Interviewer: The target is the NIF system FeS cluster assembly NifU N-terminal domain-containing protein from the PVC group.

Target sequence: MKVRIDEDLFGRMNEPTSSAVLKGICGDEMEFYLVIRDNVIEDIRYYTEGCEDTLACGYAVARMAKGRTVMDALAINPREIIDSQECLSEEGRHCAILAVSTLYRAIADHLLSP

Starting nanobody, numbered sequentially along the chain: QVQLVESGGGLVQAGGSLRLSCAASGSTSGIQIAGWYRQAPGKERELVAAIRLSDGSTYYADSVKGRFTISRDNAKNTVYLQMNSLKPEDTAVYYCAAVDFISFAKYWGQGTQVTVSS

Here is the predicted structure of the unmutated complex.
């Protein structure tokens, strides 16, 4: 069963506060783009040319992270993503790890910004 | 399993300084980000400062920038918060937090009270 994609969150972003790209073990890549203001993720976009599971995980992570502080977003974990996606395949659990890891990388790279 | 233990809180006059410590024990190899939150009575817990343990990059809330310094000693698994030029508005319970990027767990200390008198 396919998960619906919210196009308001899908896509690349010009001039994000921070971004990250990671490649998962299945070969899919996940991209996250964040606008962070006053320690809050005010806007977030995800992009992937990966499978349906990767698209669903990207959306779920983006939806959960939007509006959270950067440290509260670091409480999002793959279990929450897996539980939110009832149709996610067993192989698709790697997609949840990929999406959350990419978000974490984008947040960590923000902490490096002057 | 990671346990975080804060120390260094206390009572200090405005303009004074305190240094908080957060010692981590247990399986700490996956922890990449540590930080300090504070919570004043009747207020929500707020992020004060954070540090990336691999390279020492830091983040500070605007309310403490220029007055507080976060640092780490990776050999001791310890993170510090040096608090200078303290104001009564800094009065809160200060909590250490750490995020494990391998297990995705987030850990909290028990908190240490900081009280700044006028």
């Amino acid at each position: 069963m396919k998960v619906r994609i919210d196009e308001d969150l899908f896509g690349r972003m010009n001039e994000p506060t921070s971004s990250a790209v990671l490649k998962g073990i299945c070969g899919d890549e996940m991209e996250f783009y964040l606008v962070i203001r006053d320690n809050v993720i005010e806007d977030i976009r995800y992009y992937t040319e990966g499978c349906e599971d990767t698209l669903a995980c990207g959306y779920a992570v983006a939806r959960m992270a939007k509006g959270r502080t950067v440290m509260d977003a670091l409480a999002i974990n793959p279990r929450e993503i897996i539980d939110s996606q009832e149709c996610l395949s067993e192989e698709g659990r790697h997609c949840a790890i990929l999406a959350v890891s990419t978000l974490y990388r984008a947040i960590a790279d923000h902490l490096l910004s002057p | 399993q990671v346990q975080l233990v804060e120390s260094g809180g206390g009572l200090v006059q405005a303009g004074g300084s305190l240094r908080l410590s957060c010692a981590a024990s247990g399986s700490t190899s996956g922890i990449q980000i540590a930080g300090w939150y504070r919570q004043a009575p009747g207020k929500e817990r707020e992020l004060v400062a954070a540090i990336r343990l691999s390279d020492g990059s830091t983040y500070y809330a605007d309310s403490v920038k220029g007055r507080f310094t976060i640092s780490r000693d990776n050999a001791k698994n310890t993170v510090y918060l040096q608090m200078n030029s303290l104001k009564p508005e800094d009065t809160a319970v200060y909590y250490c937090a750490a995020v494990d990027f391998i297990s995705f767990a987030k850990y909290w200390g028990q908190g240490t009270q900081v009280t700044v008198s006028s």

Designer: All structures and all shifts in binding here are computed, and none has been checked by measurement.

Interviewer: What does A50N/D55M do in the nanobody's CDR2?

Designer: The starting design has no reliable pose, so neither residue has known contacts. Predicted affinity falls. The variant cannot be placed confidently either, leaving the cause unclear.

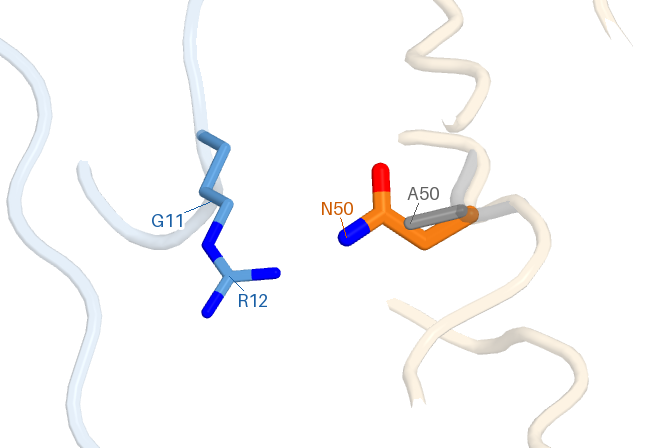
A50N near target G11 and R12, with the old binder laid onto the new pose, the old side chain gray, the new one orange and target residues blue. These views use one predicted model apiece and draw its polar contacts as dashes; the text follows the consensus of the predictions, so the two can differ.

Interviewer: And I33F in CDR1, with R52K/S57T/T58V in CDR2?

Designer: Again there are no dependable contacts to start from. This variant is inferior by the score, and its uncertain placement offers no explanation.

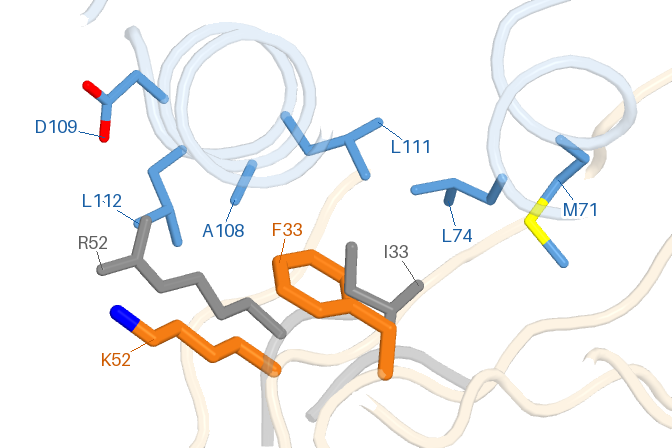
R52K and I33F with target M71, L74, A108, D109, L111 and L112.

Interviewer: How about I33R/D55A/S57N/Y59F, in the same loops?

Designer: These residues also lack established partners. Computed binding goes down and the pose remains unresolved, so the starting design stays the parent sequence.

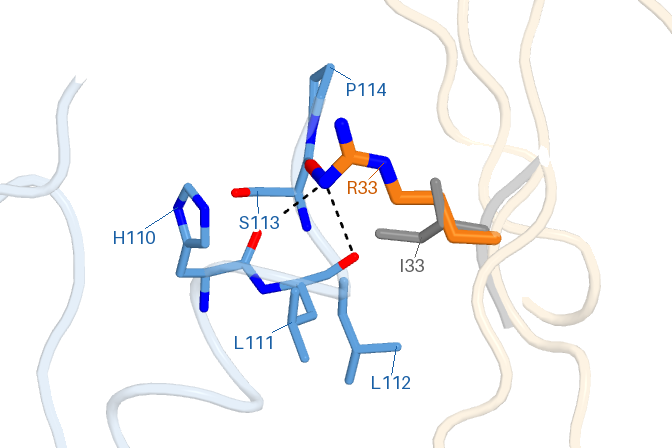
I33R beside target H110 through P114, with the old binder laid onto the new pose.

Interviewer: What happens with S57G in CDR2 and K106F in CDR3?

Designer: Neither old side chain has a known partner. Predicted affinity rises, making this the parent sequence. A credible pose emerges, with G57 grazing target L112 and F106 resting against target M71, L74 and A75. Glycine's flexibility or the nonpolar packing could help, but they arrive together.

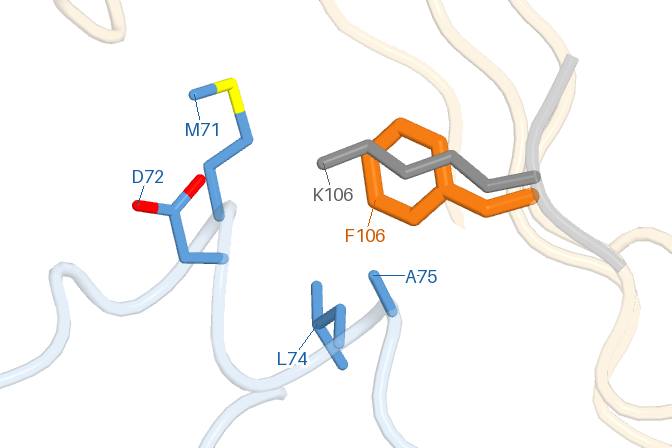
K106F with target M71, D72, L74 and A75.

Interviewer: Next is T58A/F101M/I102K/F106L, mostly in CDR3.

Designer: T58 brushes target L111 through S113, and I102 has no consistent partner. F101 lies against target Y104 and A108, while F106 covers the patch around target M71. Predicted affinity is far lower, and the pose becomes unreliable. Removing aromatic packing may be responsible, though no mutation is isolated.

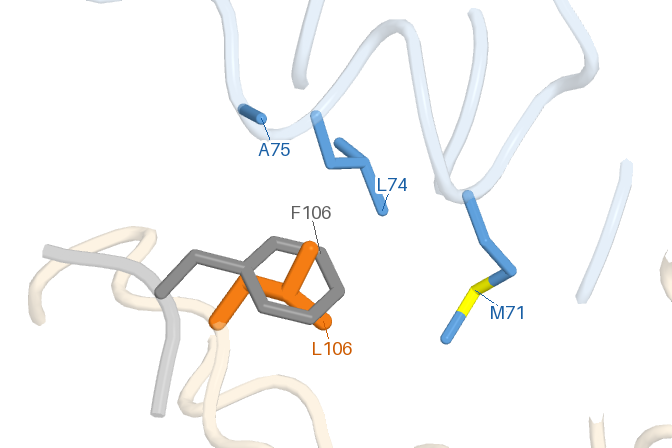
F106L with target M71, L74 and A75.

Interviewer: What about Q32E/I51V/L53I/S103N, spread across the CDRs?

Designer: None of these holds a steady contact with the target. The variant is expected to be a much stronger binder and becomes the parent sequence. Among the new residues only V51 reaches the target, lightly, at L112. Elsewhere, framework L47 gains packing on target L111 and binder Y59 hydrogen-bonds to target N39, while binder V99 loses its packing on target Y104. The benefit may be indirect, through loop shape.

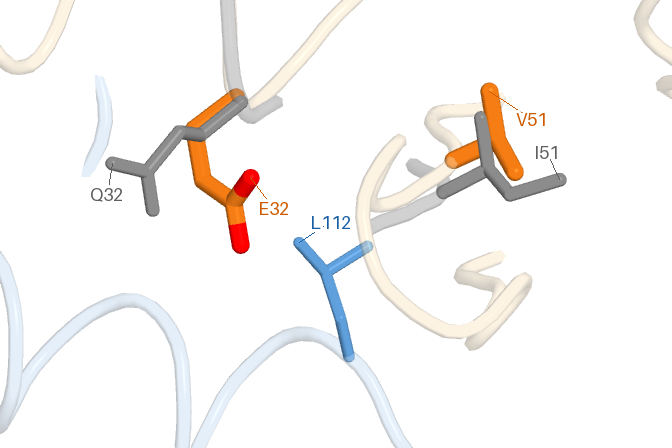
I51V and Q32E, with target L112.

Interviewer: A105G/F106K changes CDR3 and restores the original lysine. How does it fare?

Designer: A105 has no regular partner, and F106 still sits on target M71, L74 and A75. Computed binding goes up, so both mutations enter the parent sequence. K106 hydrogen-bonds to the backbone of target M71, and the backbone of binder F104 to target N77, although L47 leaves target L111. G105 makes no lasting contact but may let the loop settle. Evidently this pose does not require a ring at 106.

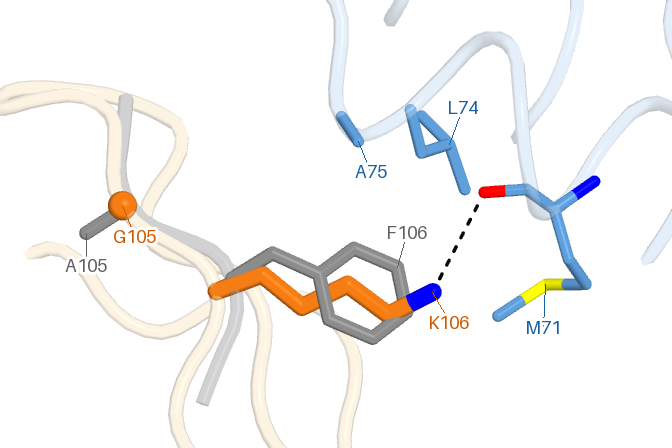
F106K and A105G with target M71, L74 and A75.

Interviewer: What does I33W/T58F do?

Designer: I33 packs against target L112, and T58 shares a backbone-to-backbone hydrogen bond with target S113. Predicted affinity falls sharply. W33 reaches target L74 and L111, but F58 only skims target L111 through S113, without that bond. Also lost are the salt bridge from binder R52 to target D109 and the hydrogen bonds to target N39 and N77. The bulky rings probably push the binder out of alignment.

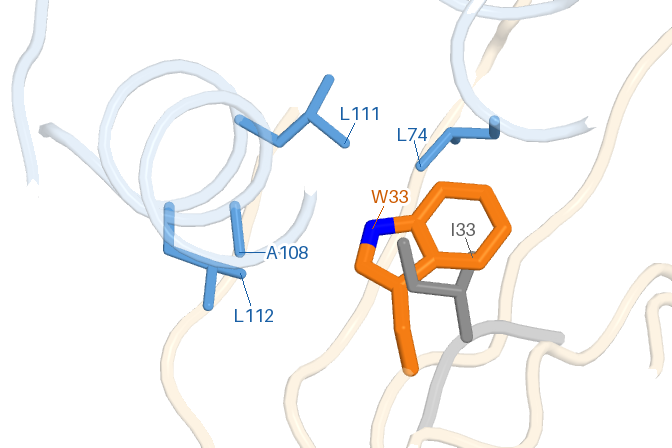
I33W with target L74, A108, L111 and L112.

Interviewer: And G57D/Y59I in CDR2?

Designer: G57 lightly meets target L112 through P114. Y59 bonds to target N39 and leans on target L111. This variant is far inferior by the score, with no trustworthy pose. Isoleucine lacks tyrosine's hydrogen-bonding hydroxyl, and aspartate may fit poorly where glycine sat.

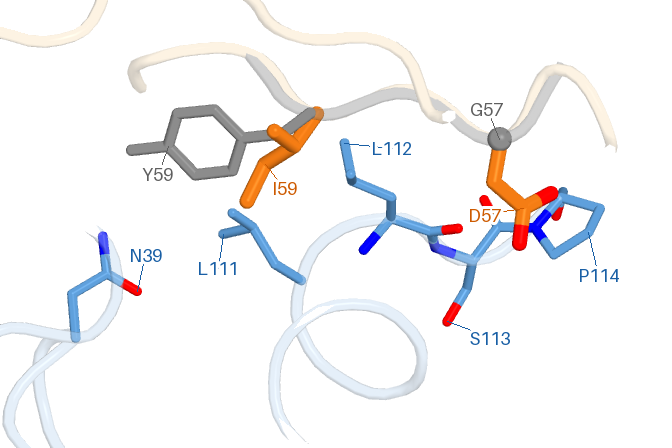
Y59I and G57D with target N39 and L111 through P114, the variant laid onto the earlier pose.

Interviewer: How does A50L/G57P/F101L/F104H compare?

Designer: A50 and G57 both graze target L112. F101 contacts target L74, Y104 and A108. Besides its backbone bond, F104 nestles against target P78, I97, V100 and Y104. Computed binding drops steeply, and the placement turns uncertain. Smaller, polar histidine seems ill-suited to that hydrophobic patch, but the other mutations could matter as much.

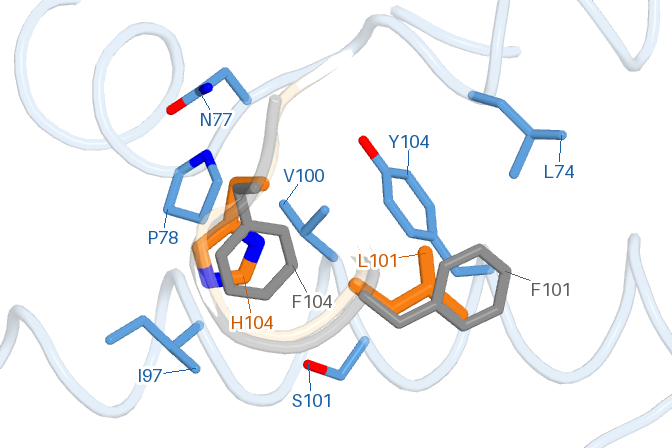
F104H and F101L with target L74, N77, P78, I97, V100, S101 and Y104, the variant laid onto the earlier pose.

Interviewer: What about A50V/Y59H?

Designer: A50 just reaches target L112, while Y59 links target N39 and L111. Predicted affinity is much lower. V50 has no stable contact. H59 still packs on target L111, but bonds to that residue's backbone in place of target N39, and binder V99 regains packing on target Y104. Histidine may be too short to do tyrosine's job, though valine could contribute.

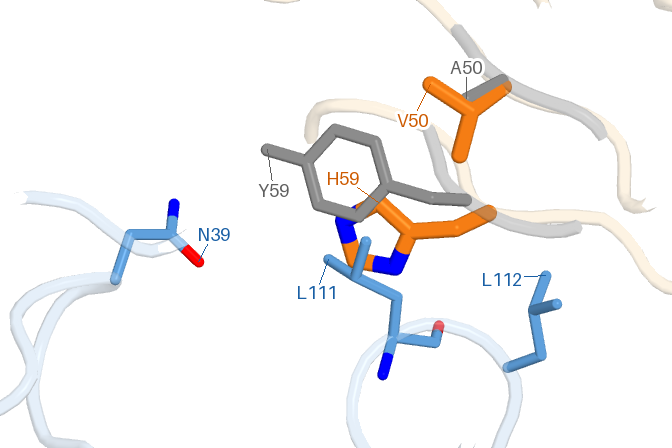
Y59H and A50V with target N39, L111 and L112.

Interviewer: Then comes I33T/R52Y/G57I/V99K.

Designer: I33 and G57 meet target L112, and V99 brushes target L74 and Y104. R52 lies along target A108 and L112 and pairs with target D109, despite the like charge of target R105 nearby. The variant is expected to be a far weaker binder, and no dependable pose remains. Tyrosine cannot make the salt bridge, which is one plausible cause among several.

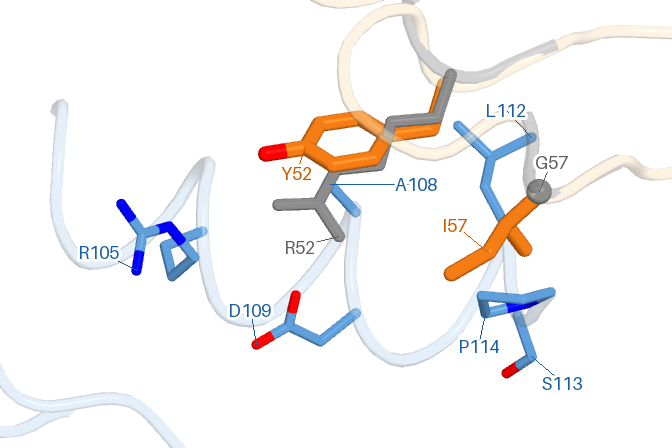
R52Y and G57I with target R105, A108, D109 and L112 through P114, the variant laid onto the earlier pose.

Interviewer: What happens with T58M/Y59S?

Designer: These CDR2 neighbors hydrogen-bond to target S113 and N39, respectively. Computed binding goes down a long way. Both bonds disappear: M58 only brushes target L111 and L112, S59 scarcely reaches target L111, and binder I33 loses its packing on target L112. Serine retains a hydroxyl but presumably lacks the reach and surface of tyrosine.

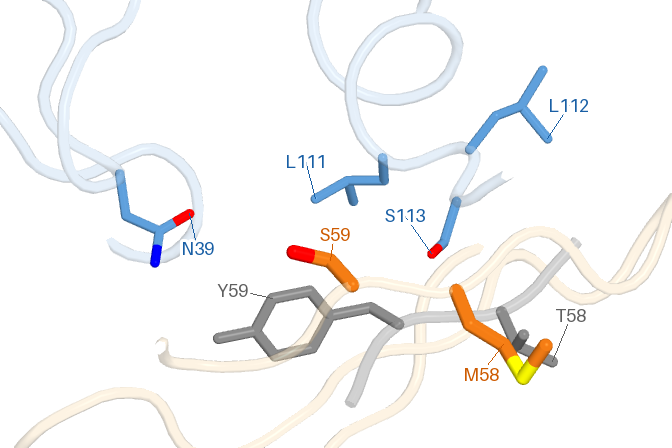
Y59S and T58M with target N39, L111, L112 and S113.

Interviewer: And R52G/F101S?

Designer: R52 supplies the salt bridge to target D109, and F101 covers target L74, Y104 and A108. Predicted affinity falls heavily, leaving the pose in doubt. The small replacements likely give up both charge pairing and hydrophobic packing.

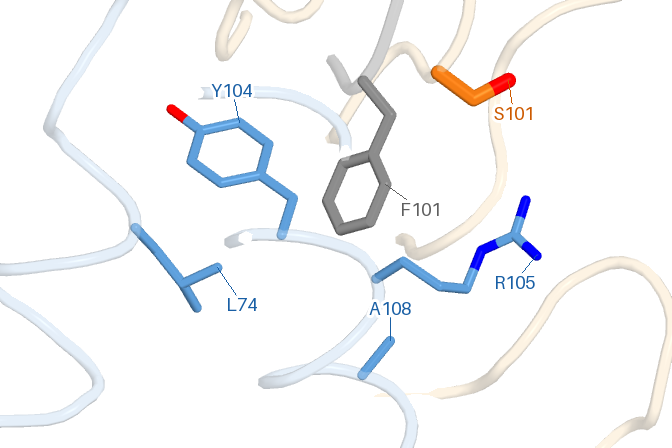
F101S with target L74, Y104, R105 and A108.

Interviewer: How about D100E/F101P in CDR3?

Designer: D100 makes only glancing contact with target Y104, which F101 packs against. By the score the variant is greatly inferior, and it cannot be placed reliably. Proline removes the aromatic ring and constrains the backbone, making it the likelier cause, although glutamate is not tested alone.

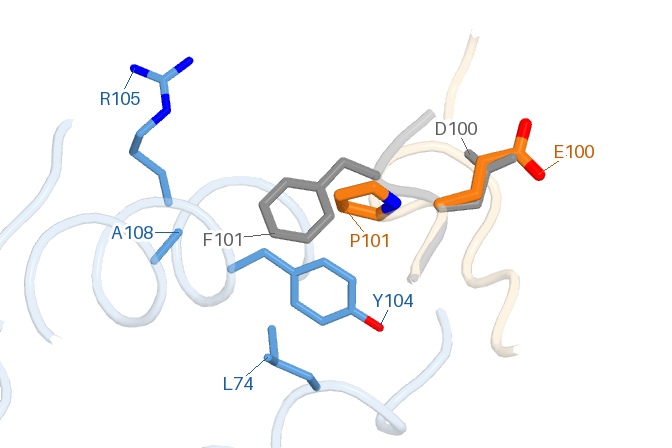
F101P and D100E with target L74, Y104, R105 and A108, the variant laid onto the earlier pose.

Interviewer: What does I33W/A50D do?

Designer: Both old residues face target L112, with I33 packing and A50 just touching. Predicted affinity is far lower. The nanobody adopts a different pose, with W33 against target F10 and D50 bonded to the backbone of target R12. Bulk and charge beside that leucine may disfavor the earlier fit.

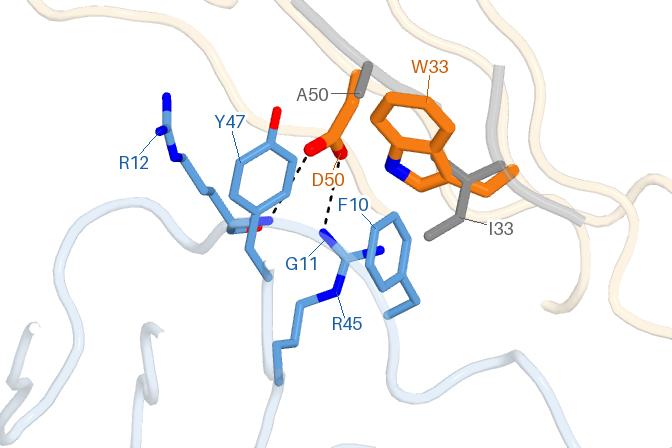
I33W and A50D with target F10, G11, R12, R45 and Y47, the old binder laid onto the new pose.

Interviewer: Which design comes out best overall?

Designer: The one carrying Q32E/I51V/L53I/S57G/S103N/A105G, with position 106 back at lysine. Its predicted affinity is far higher than at the start, and its interface is modelled confidently.

Final sequence: QVQLVESGGGLVQAGGSLRLSCAASGSTSGIEIAGWYRQAPGKERELVAAVRISDGGTYYADSVKGRFTISRDNAKNTVYLQMNSLKPEDTAVYYCAAVDFINFGKYWGQGTQVTVSS

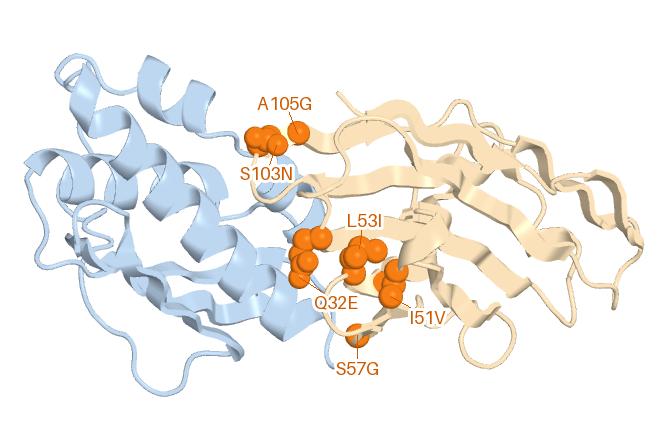
The whole final complex, with the target pale blue, the binder pale orange and side chains that differ from the start as orange spheres.

Interviewer: What does this target want from a binder?

Designer: The predictions favor nonpolar packing on its helical surface, anchored by polar contacts. In CDR3, they favor F101 against target L74, Y104 and A108, and F104 against target P78, I97, V100 and Y104, with its backbone bonded to target N77. Binder K106 bonds to the backbone of target M71, while framework Y37 and L47 pack against that methionine.

Around target L112, they favor a medium-sized aliphatic residue at binder 33 and small residues at binder 50 and 57. CDR2 adds R52 for the salt bridge to target D109, T58 for backbone pairing with target S113, and Y59 to span target N39 and L111.

They disfavor variants that crowd target L112, shorten binder Y59, or remove binder R52 or either of those phenylalanines. The retained mutations make little direct contact and may help by positioning these anchors. Since every variant combines mutations, each single-position preference remains an inference.